# Nanobody design against a helical face of an ArsR family regulator

A small nonpolar patch bordered by charges poses a double problem: a binder has to cover the hydrocarbon while leaving the charged groups with either water or a polar partner. This site, on an ArsR family transcriptional regulator from the Terrabacteria group, combined methionine, alanine and isoleucine with a lysine-rich helix and several acidic side chains.

Target sequence: MHKDEAARGFAILANPNRVKICKMLYNKGDLSYDELHAIFEDEKALKDDLRTLIEGGFVVVIDKYSLRKGYVDSLMNFIKTPCGCTK

Starting nanobody (VHH): QVQLQESGGGLVQPGGSLRLSCAASGRIFPNQNFSWFRQAPGKEREFVAVARKSRGNNFYADSVQGRFTVSRDDAKNTVYLQMNSLKPEDTAVYYCAIPPDDIELDVEWYWGQGTQVTVSA

Co-folded model of the target and the binder:
């Protein structure tokens, strides 16, 4: 992972709602839009945050919203290891 | 430490109506939202509706919009689901649930035991 890519990734997480969405998807698994909207009342903000996470490479949507855990791990390992690898 | 108990399920003909109740007991927070989910045989549990503490911000799944209405009686810690114009595809076990708060870091849903609704000729 290049330093510019890592910086963009961390900037996307510099938002409380986007962090919470990632936390939900990491710990509770895939969620539908309706399940997310049951938690996050502001629909415009929710849709904007989901779009940002999808475009930023954190989230994919097929039937439900899924966190790309491997990408999240890569961001953390960029800081945690000299090589930025997952181990 | 919160308990949810659904009631009011039963057998009804297509086009009929039912009102489900969900009584909450134990530790209840002031800004508690309540939701309804349902699970038909062989299908995943799906969202139906959320009764928000914020007046006028209730939200419904597309499949029930215009037919189902949530309401709440905060004095009784009870939430209701009024189901009108029922269809056979509404047949499911209906669950009351408390969603995680969007402000706190809690990620847990709290679920009731469910009540059966059967819509058949």
């Amino acid at each position: 992972m290049h330093k510019d890519e890592a910086a963009r990734g961390f900037a996307i997480l510099a938002n409380p709602n986007r962090v919470k969405i990632c936390k939900m998807l990491y710990n509770k698994g895939d969620l539908s839009y309706d399940e997310l909207h049951a938690i996050f009342e502001d629909e415009k903000a929710l849709k904007d945050d989901l779009r940002t996470l999808i475009e930023g490479g954190f989230v994919v949507v097929i039937d439900k919203y899924s966190l790309r855990k491997g990408y999240v791990d890569s961001l953390m390992n960029f800081i945690k290891t000299p090589c930025g690898c997952t181990k | 430490q919160v308990q949810l108990q659904e009631s009011g399920g039963g057998l009804v003909q297509p086009g009929g109506s039912l009102r489900l109740s969900c009584a909450a007991s134990g530790r209840i927070f002031p800004n508690q939202n309540f939701s309804w989910f349902r699970q038909a045989p062989g299908k995943e549990r799906e969202f139906v509706a959320v009764a928000r503490k914020s007046r006028g911000n209730n939200f419904y799944a597309d499949s029930v919009q215009g037919r189902f209405t949530v309401s709440r009686d905060d004095a009784k810690n009870t939430v209701y689901l009024q189901m009108n114009s029922l269809k056979p595809e509404d047949t499911a076990v209906y669950y009351c649930a408390i969603p995680p708060d969007d402000i706190e870091l809690d990620v847990e849903w709290y679920w009731g035991q469910g009540t059966q609704v059967t819509v058949s000729a």

All structures and outcomes described here were predicted by a model, and none was measured. Numbering runs sequentially along each chain, without an antibody scheme, and residues belong to the binder unless marked as the target's.

At the start, CDR2 lay against target D34, H37, A38 and E41. CDR3 covered target M24, I39 and F40 and reached the lysines. The framework also took part, with F47 resting on target D34 and A38, and E44 forming a salt bridge with target K64.

## CDR2 and the neighbouring loops

F59R, in CDR2, made the nanobody far less likely to bind, by the model. The phenylalanine had lain against target D34 and H37, and the variant could not be placed reliably. Arginine might seem a natural partner for an aspartate, but the flat ring against the histidine was probably worth more than a possible salt bridge.

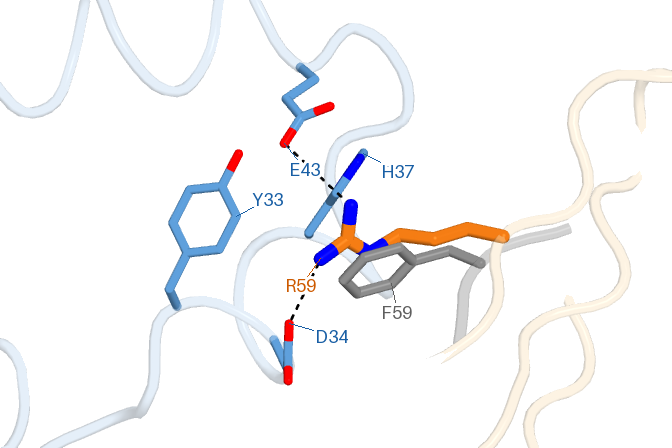
F59R beside target D34 and H37, with the old side chain gray, the new one orange and target residues blue. Here and below, any dashes link polar atoms that lie close in one sampled model; only those that persist from model to model count as bonds in the text.

S54D+F59S+P99D+D101Q was strongly disfavored by the calculation, which found no dependable binding mode. Besides removing the F59 ring, it put acids at positions that had grazed target E41 (S54) and target A38 and I39 (P99). D101 had bonded to target K20 through its backbone, which glutamine could in principle preserve. Repulsion and lost packing were both plausible, but no substitution could be singled out.

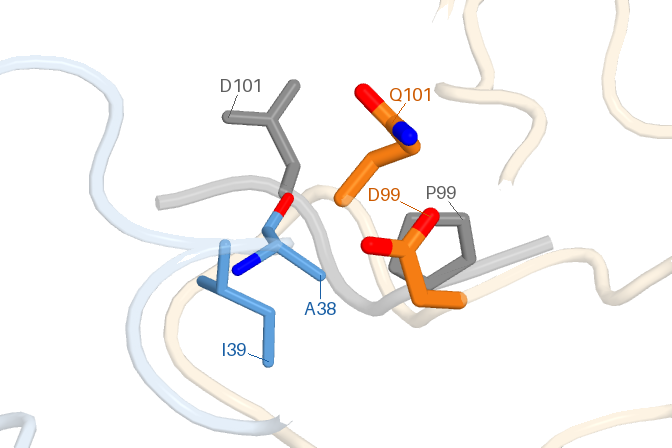
P99D+D101Q with target A38 and I39.

N33D, in CDR1, was predicted to diminish binding greatly, so the starting sequence remained the working design. N33 had only brushed target A38, yet the variant's placement became uncertain. So light a contact did not explain the loss, although a charge may have been costly this close to the interface.

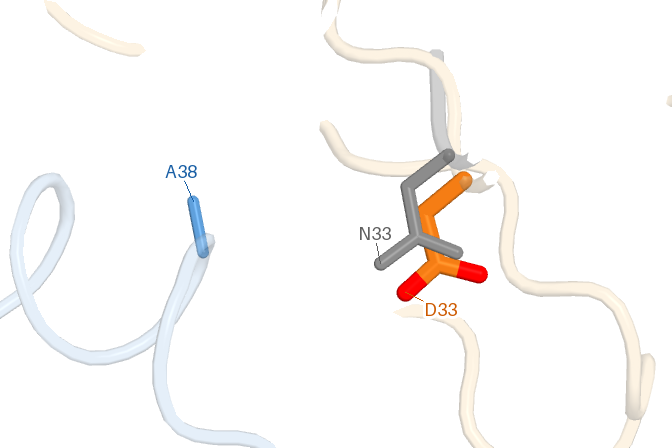
N33D next to target A38.

## The nonpolar patch and its histidine edge

The calculation heavily disfavored P100L, in CDR3. Proline had sat on target M24 and I39, and with leucine no clear complex emerged. Since both residues are nonpolar, proline's compact shape or its restraint of the backbone probably mattered.

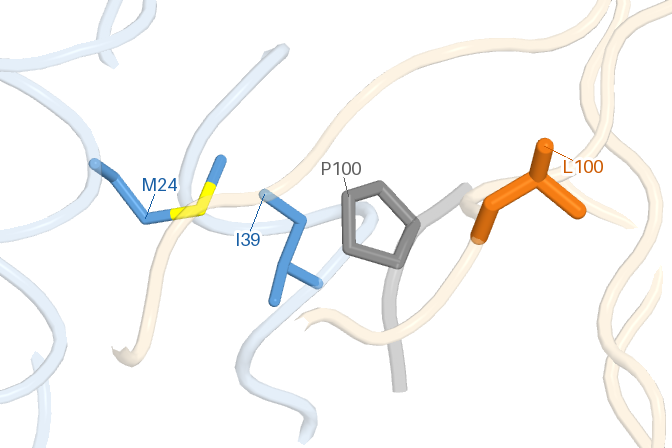
P100L laid onto the earlier design's pose, with target M24 and I39.

With W109Y, near the end of CDR3, the model judged binding much less likely. Tryptophan had rested on target I39, whereas the tyrosine variant had no trustworthy orientation. In this sequence background, the smaller ring may have covered too little of the patch.

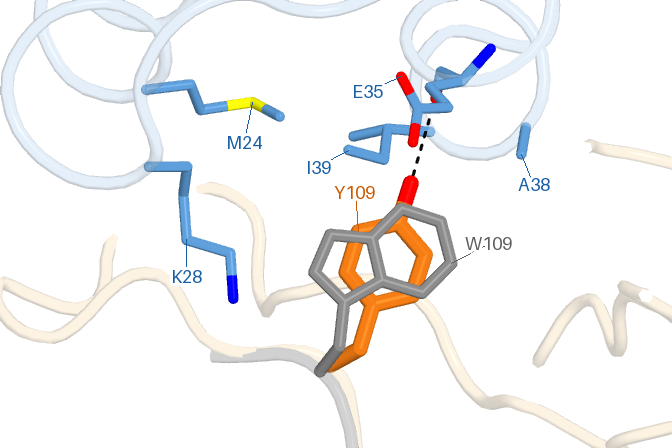
W109Y among target M24, K28, E35 and I39.

R52Y, in CDR2, was predicted to boost binding and became the working design. Tyrosine kept arginine's hydrogen bonds to the side chain and backbone of target H37 and its contact with target E41. It gave up the bond to the target A38 backbone but added packing against the histidine, suggesting that a ring with a polar tip suited this edge. Elsewhere, N33 bonded to the target A38 backbone, P99 settled against that alanine, and the D106 backbone reached target K20, while N57 lost its hold on target E41.

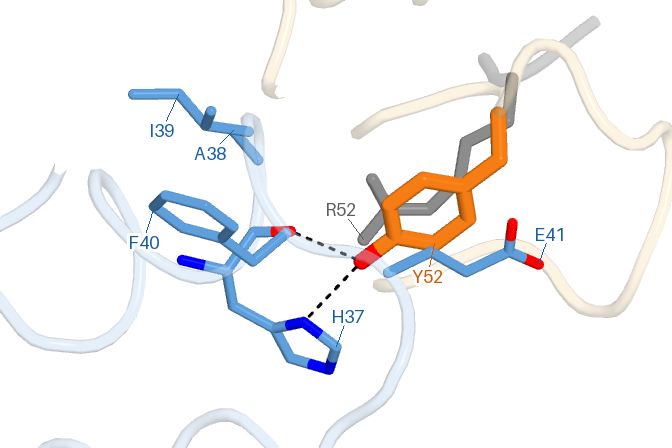
R52Y with target H37, A38 and E41.

Against that design, P99F+P100V in CDR3 was disfavored by the calculation. F99 left the proline's place on target A38 and took over target M24 and I39, while V100 made no lasting contact. D101 exchanged its backbone bond to target K20 for a salt bridge and packing, but Y52 stopped packing against target H37 and D102 left target F40. Covering the patch from a different position apparently disturbed the surrounding fit.

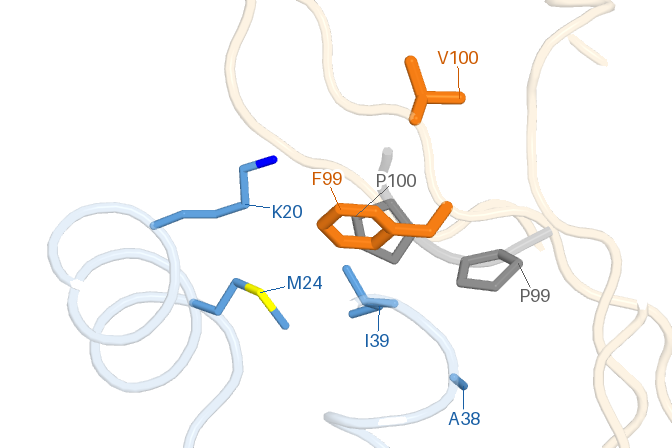
P99F+P100V with target K20, M24, A38 and I39.

F34M+D102E made binding more likely, by the model, and both substitutions were carried forward. Position 34, in CDR1, had no persistent target contact before or after. In CDR3, D102 had by now been touching only target F40, whereas E102 lay against target I39 as well. Glutamate's extra methylene may have supplied the reach, though an internal effect of M34 could not be excluded.

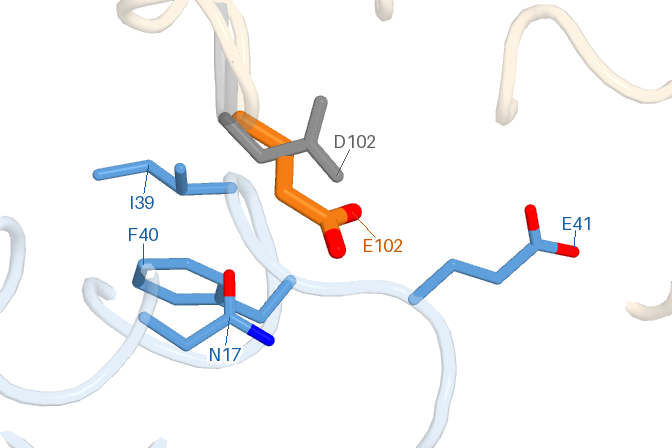
D102E near target I39 and F40.

## The rim of the interface

P30S+Q32R+N57S+W109Y was favored by the calculation, and all four substitutions entered the working design. The CDR1 positions 30 and 32 did not engage the target in either form. In CDR2, S57 hydrogen-bonded to target E41, which N57 had been only skimming. Y109 lay on target M24 and K28 in place of tryptophan's contact with target I39, while P100 picked up target M24 and V107 target N27.

W109Y alone had been strongly disfavored in the starting sequence. The accompanying or earlier substitutions may therefore have accommodated tyrosine, or simply outweighed its cost.

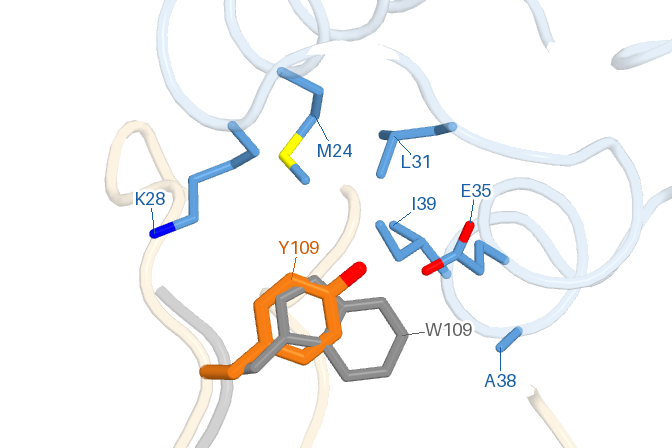
W109Y with target M24, K28 and I39.

A large drop in binding was predicted for S57K+E102M, and the model could not settle on a complex. Serine's hydrogen bond to target E41 and glutamate's packing against target I39 and F40 had both been at stake. Lysine may have been too long to use the nearby acid, or methionine may have lacked a useful charge. The paired change could not distinguish these causes.

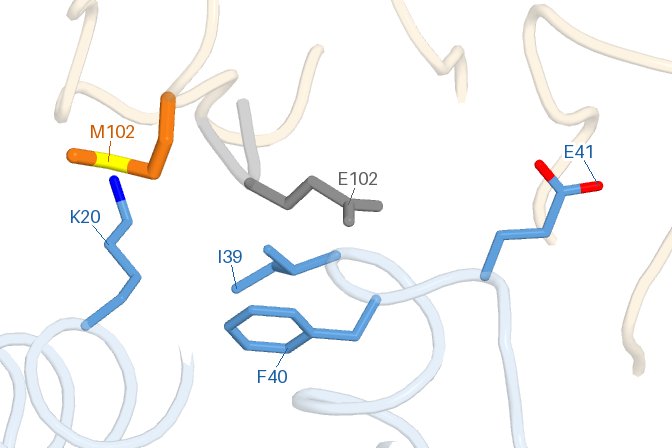
E102M overlaid on the earlier design's pose, with target K20, I39 and F40.

N31T+N33D+P100E+V107P left the nanobody far less likely to bind, by the model, and without a credible docking geometry. N31 had made no steady contact, but N33 had bonded to the backbone of target A38 and I39, and aspartate cannot donate hydrogen bonds as an amide does. P100E brought charge to the nonpolar patch, while V107P replaced a side chain lying along target K23, M24, N27 and K28. Any of these could have contributed.

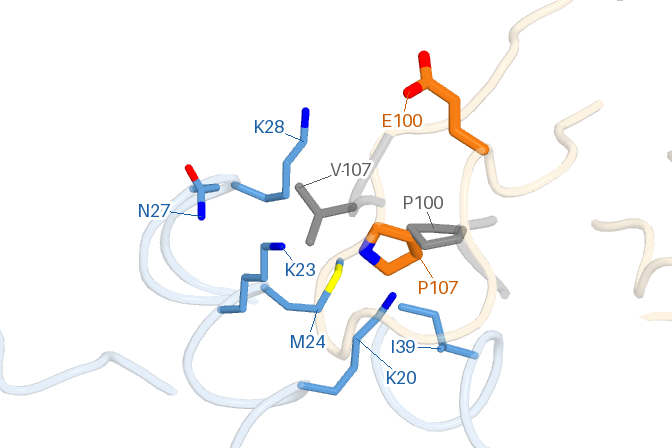
P100E+V107P laid onto the earlier design's pose, with target K23, M24, K28 and I39.

On its own, E102Y was predicted to diminish binding sharply. Tyrosine kept the contact with target F40 but lost target I39. Farther along CDR3, V107 released target N27, and Y109 left target M24 and K28 for a hydrogen bond to the target E35 backbone. The bulky ring, or the loss of charge, seemed to alter how the whole loop sat.

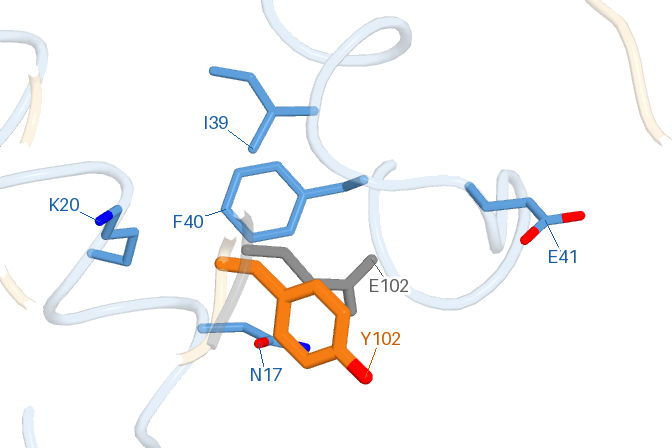
E102Y beside target K20, I39 and F40.

## CDR3 along the lysine-rich helix

P100D was disfavored by a wide margin in the calculation. Aspartate made no stable contact where proline had covered target M24 and I39. The D101 backbone lost target K20, and Y52 lost its packing against target H37 and A38. New contacts from V107 to target K20 and K28, and from Y109 to target I39, did not compensate. As with leucine, the result suggested that the loop depended on proline's shape.

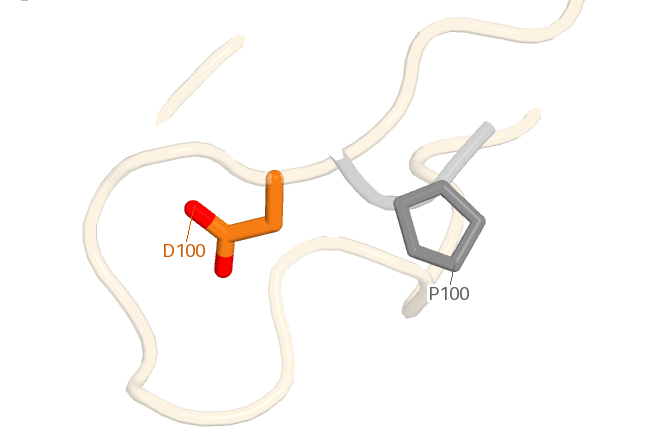
P100D, with the old binder laid onto the new pose and no target residue near enough to draw.

The model rated P99V+P100M+E102Y+D106W much less likely to bind and gave it no reliable placement. It removed the prolines that had covered target A38, M24 and I39, and added bulk at position 106, whose backbone had bonded to target K20. It also contained E102Y, already strongly disfavored alone, so the other substitutions could not be judged separately.

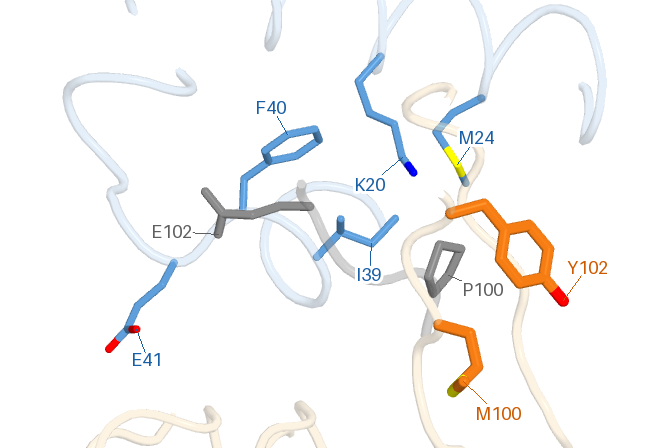
P100M+E102Y superimposed on the earlier design's pose, with target M24, I39 and F40.

For S57N+V107P, the prediction was greatly diminished binding. Restoring asparagine reduced the hydrogen bond with target E41 to a glancing contact. P107 made a backbone hydrogen bond to target K28 but gave up valine's packing along the helix. L105 also lost its backbone bond to target K23, and Y109 came away from target K28. Proline probably reshaped this stretch, although the share due to S57N remained unknown.

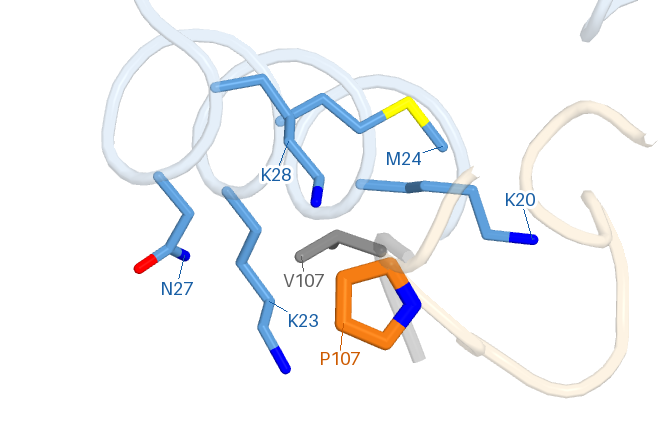
V107P against target K23, M24, N27 and K28.

F59L+P100I+D106T+V107R was strongly disfavored by the calculation, with no well-defined complex. It replaced the ring on target H37, the proline on target M24 and I39, and a residue whose backbone met target K20. It also put arginine where valine had lain among the target's lysines. Lost fit and charge repulsion were reasonable explanations, but neither was isolated.

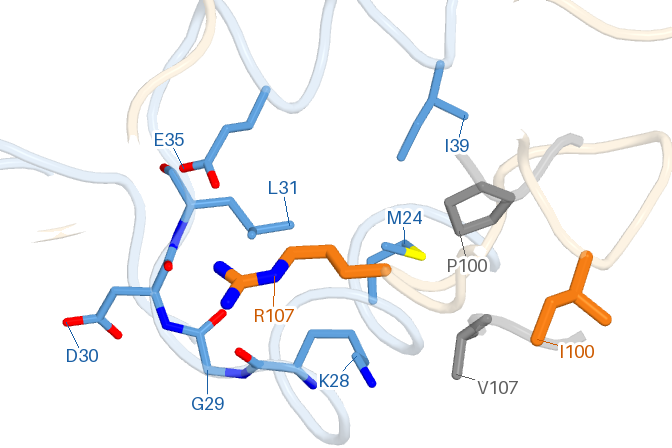
P100I+V107R laid onto the earlier design's pose, with target M24, K28, E35 and I39.

## The whole interface

The best design carried P30S+Q32R+F34M+R52Y+N57S+D102E+W109Y. By the model, it was far more likely to bind than the starting nanobody, and its interface was predicted with confidence.

Final sequence: QVQLQESGGGLVQPGGSLRLSCAASGRIFSNRNMSWFRQAPGKEREFVAVAYKSRGSNFYADSVQGRFTVSRDDAKNTVYLQMNSLKPEDTAVYYCAIPPDEIELDVEYYWGQGTQVTVSA

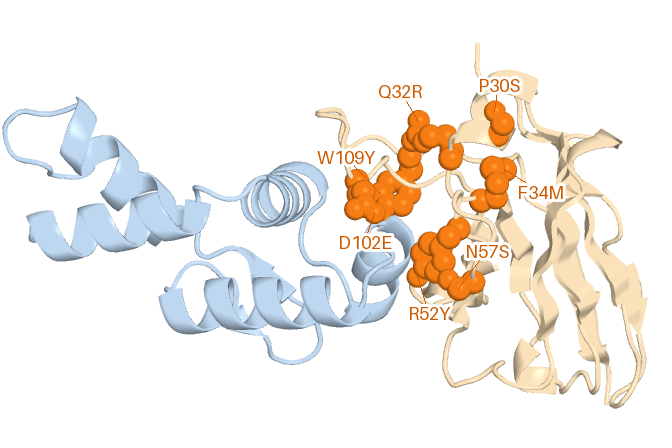
The final complex, with the target pale blue, the binder pale orange and side chains that differ from the start as orange spheres.

Around target H37, the predictions favored aromatic side chains: phenylalanine at 59 and a hydrogen-bonding tyrosine at 52, the only gain traced to a single substitution. Small neutral donors completed that side, with S54 and S57 bonding to target E41 and N33 to the target backbone. F47, V50 and the E44 salt bridge supported the interface but were never varied.

Over the nonpolar patch, the predictions favored compact residues, most clearly proline at 100, with P99 and V107 supported only by combined changes. Glutamate at 102 spanned target I39 and F40, and tyrosine at 109 was accepted only in a changed background. The target's lysines were met by the backbone of D101, E104, L105 and D106, and by the E108 salt bridge to target K28.

The changes to avoid, on these predictions, were an acid at 33, arginine at 59, tyrosine at 102 and replacement of P100. The calculation favored keeping the shape of CDR3, with its compact side chains on the patch and its backbone within reach of the lysines.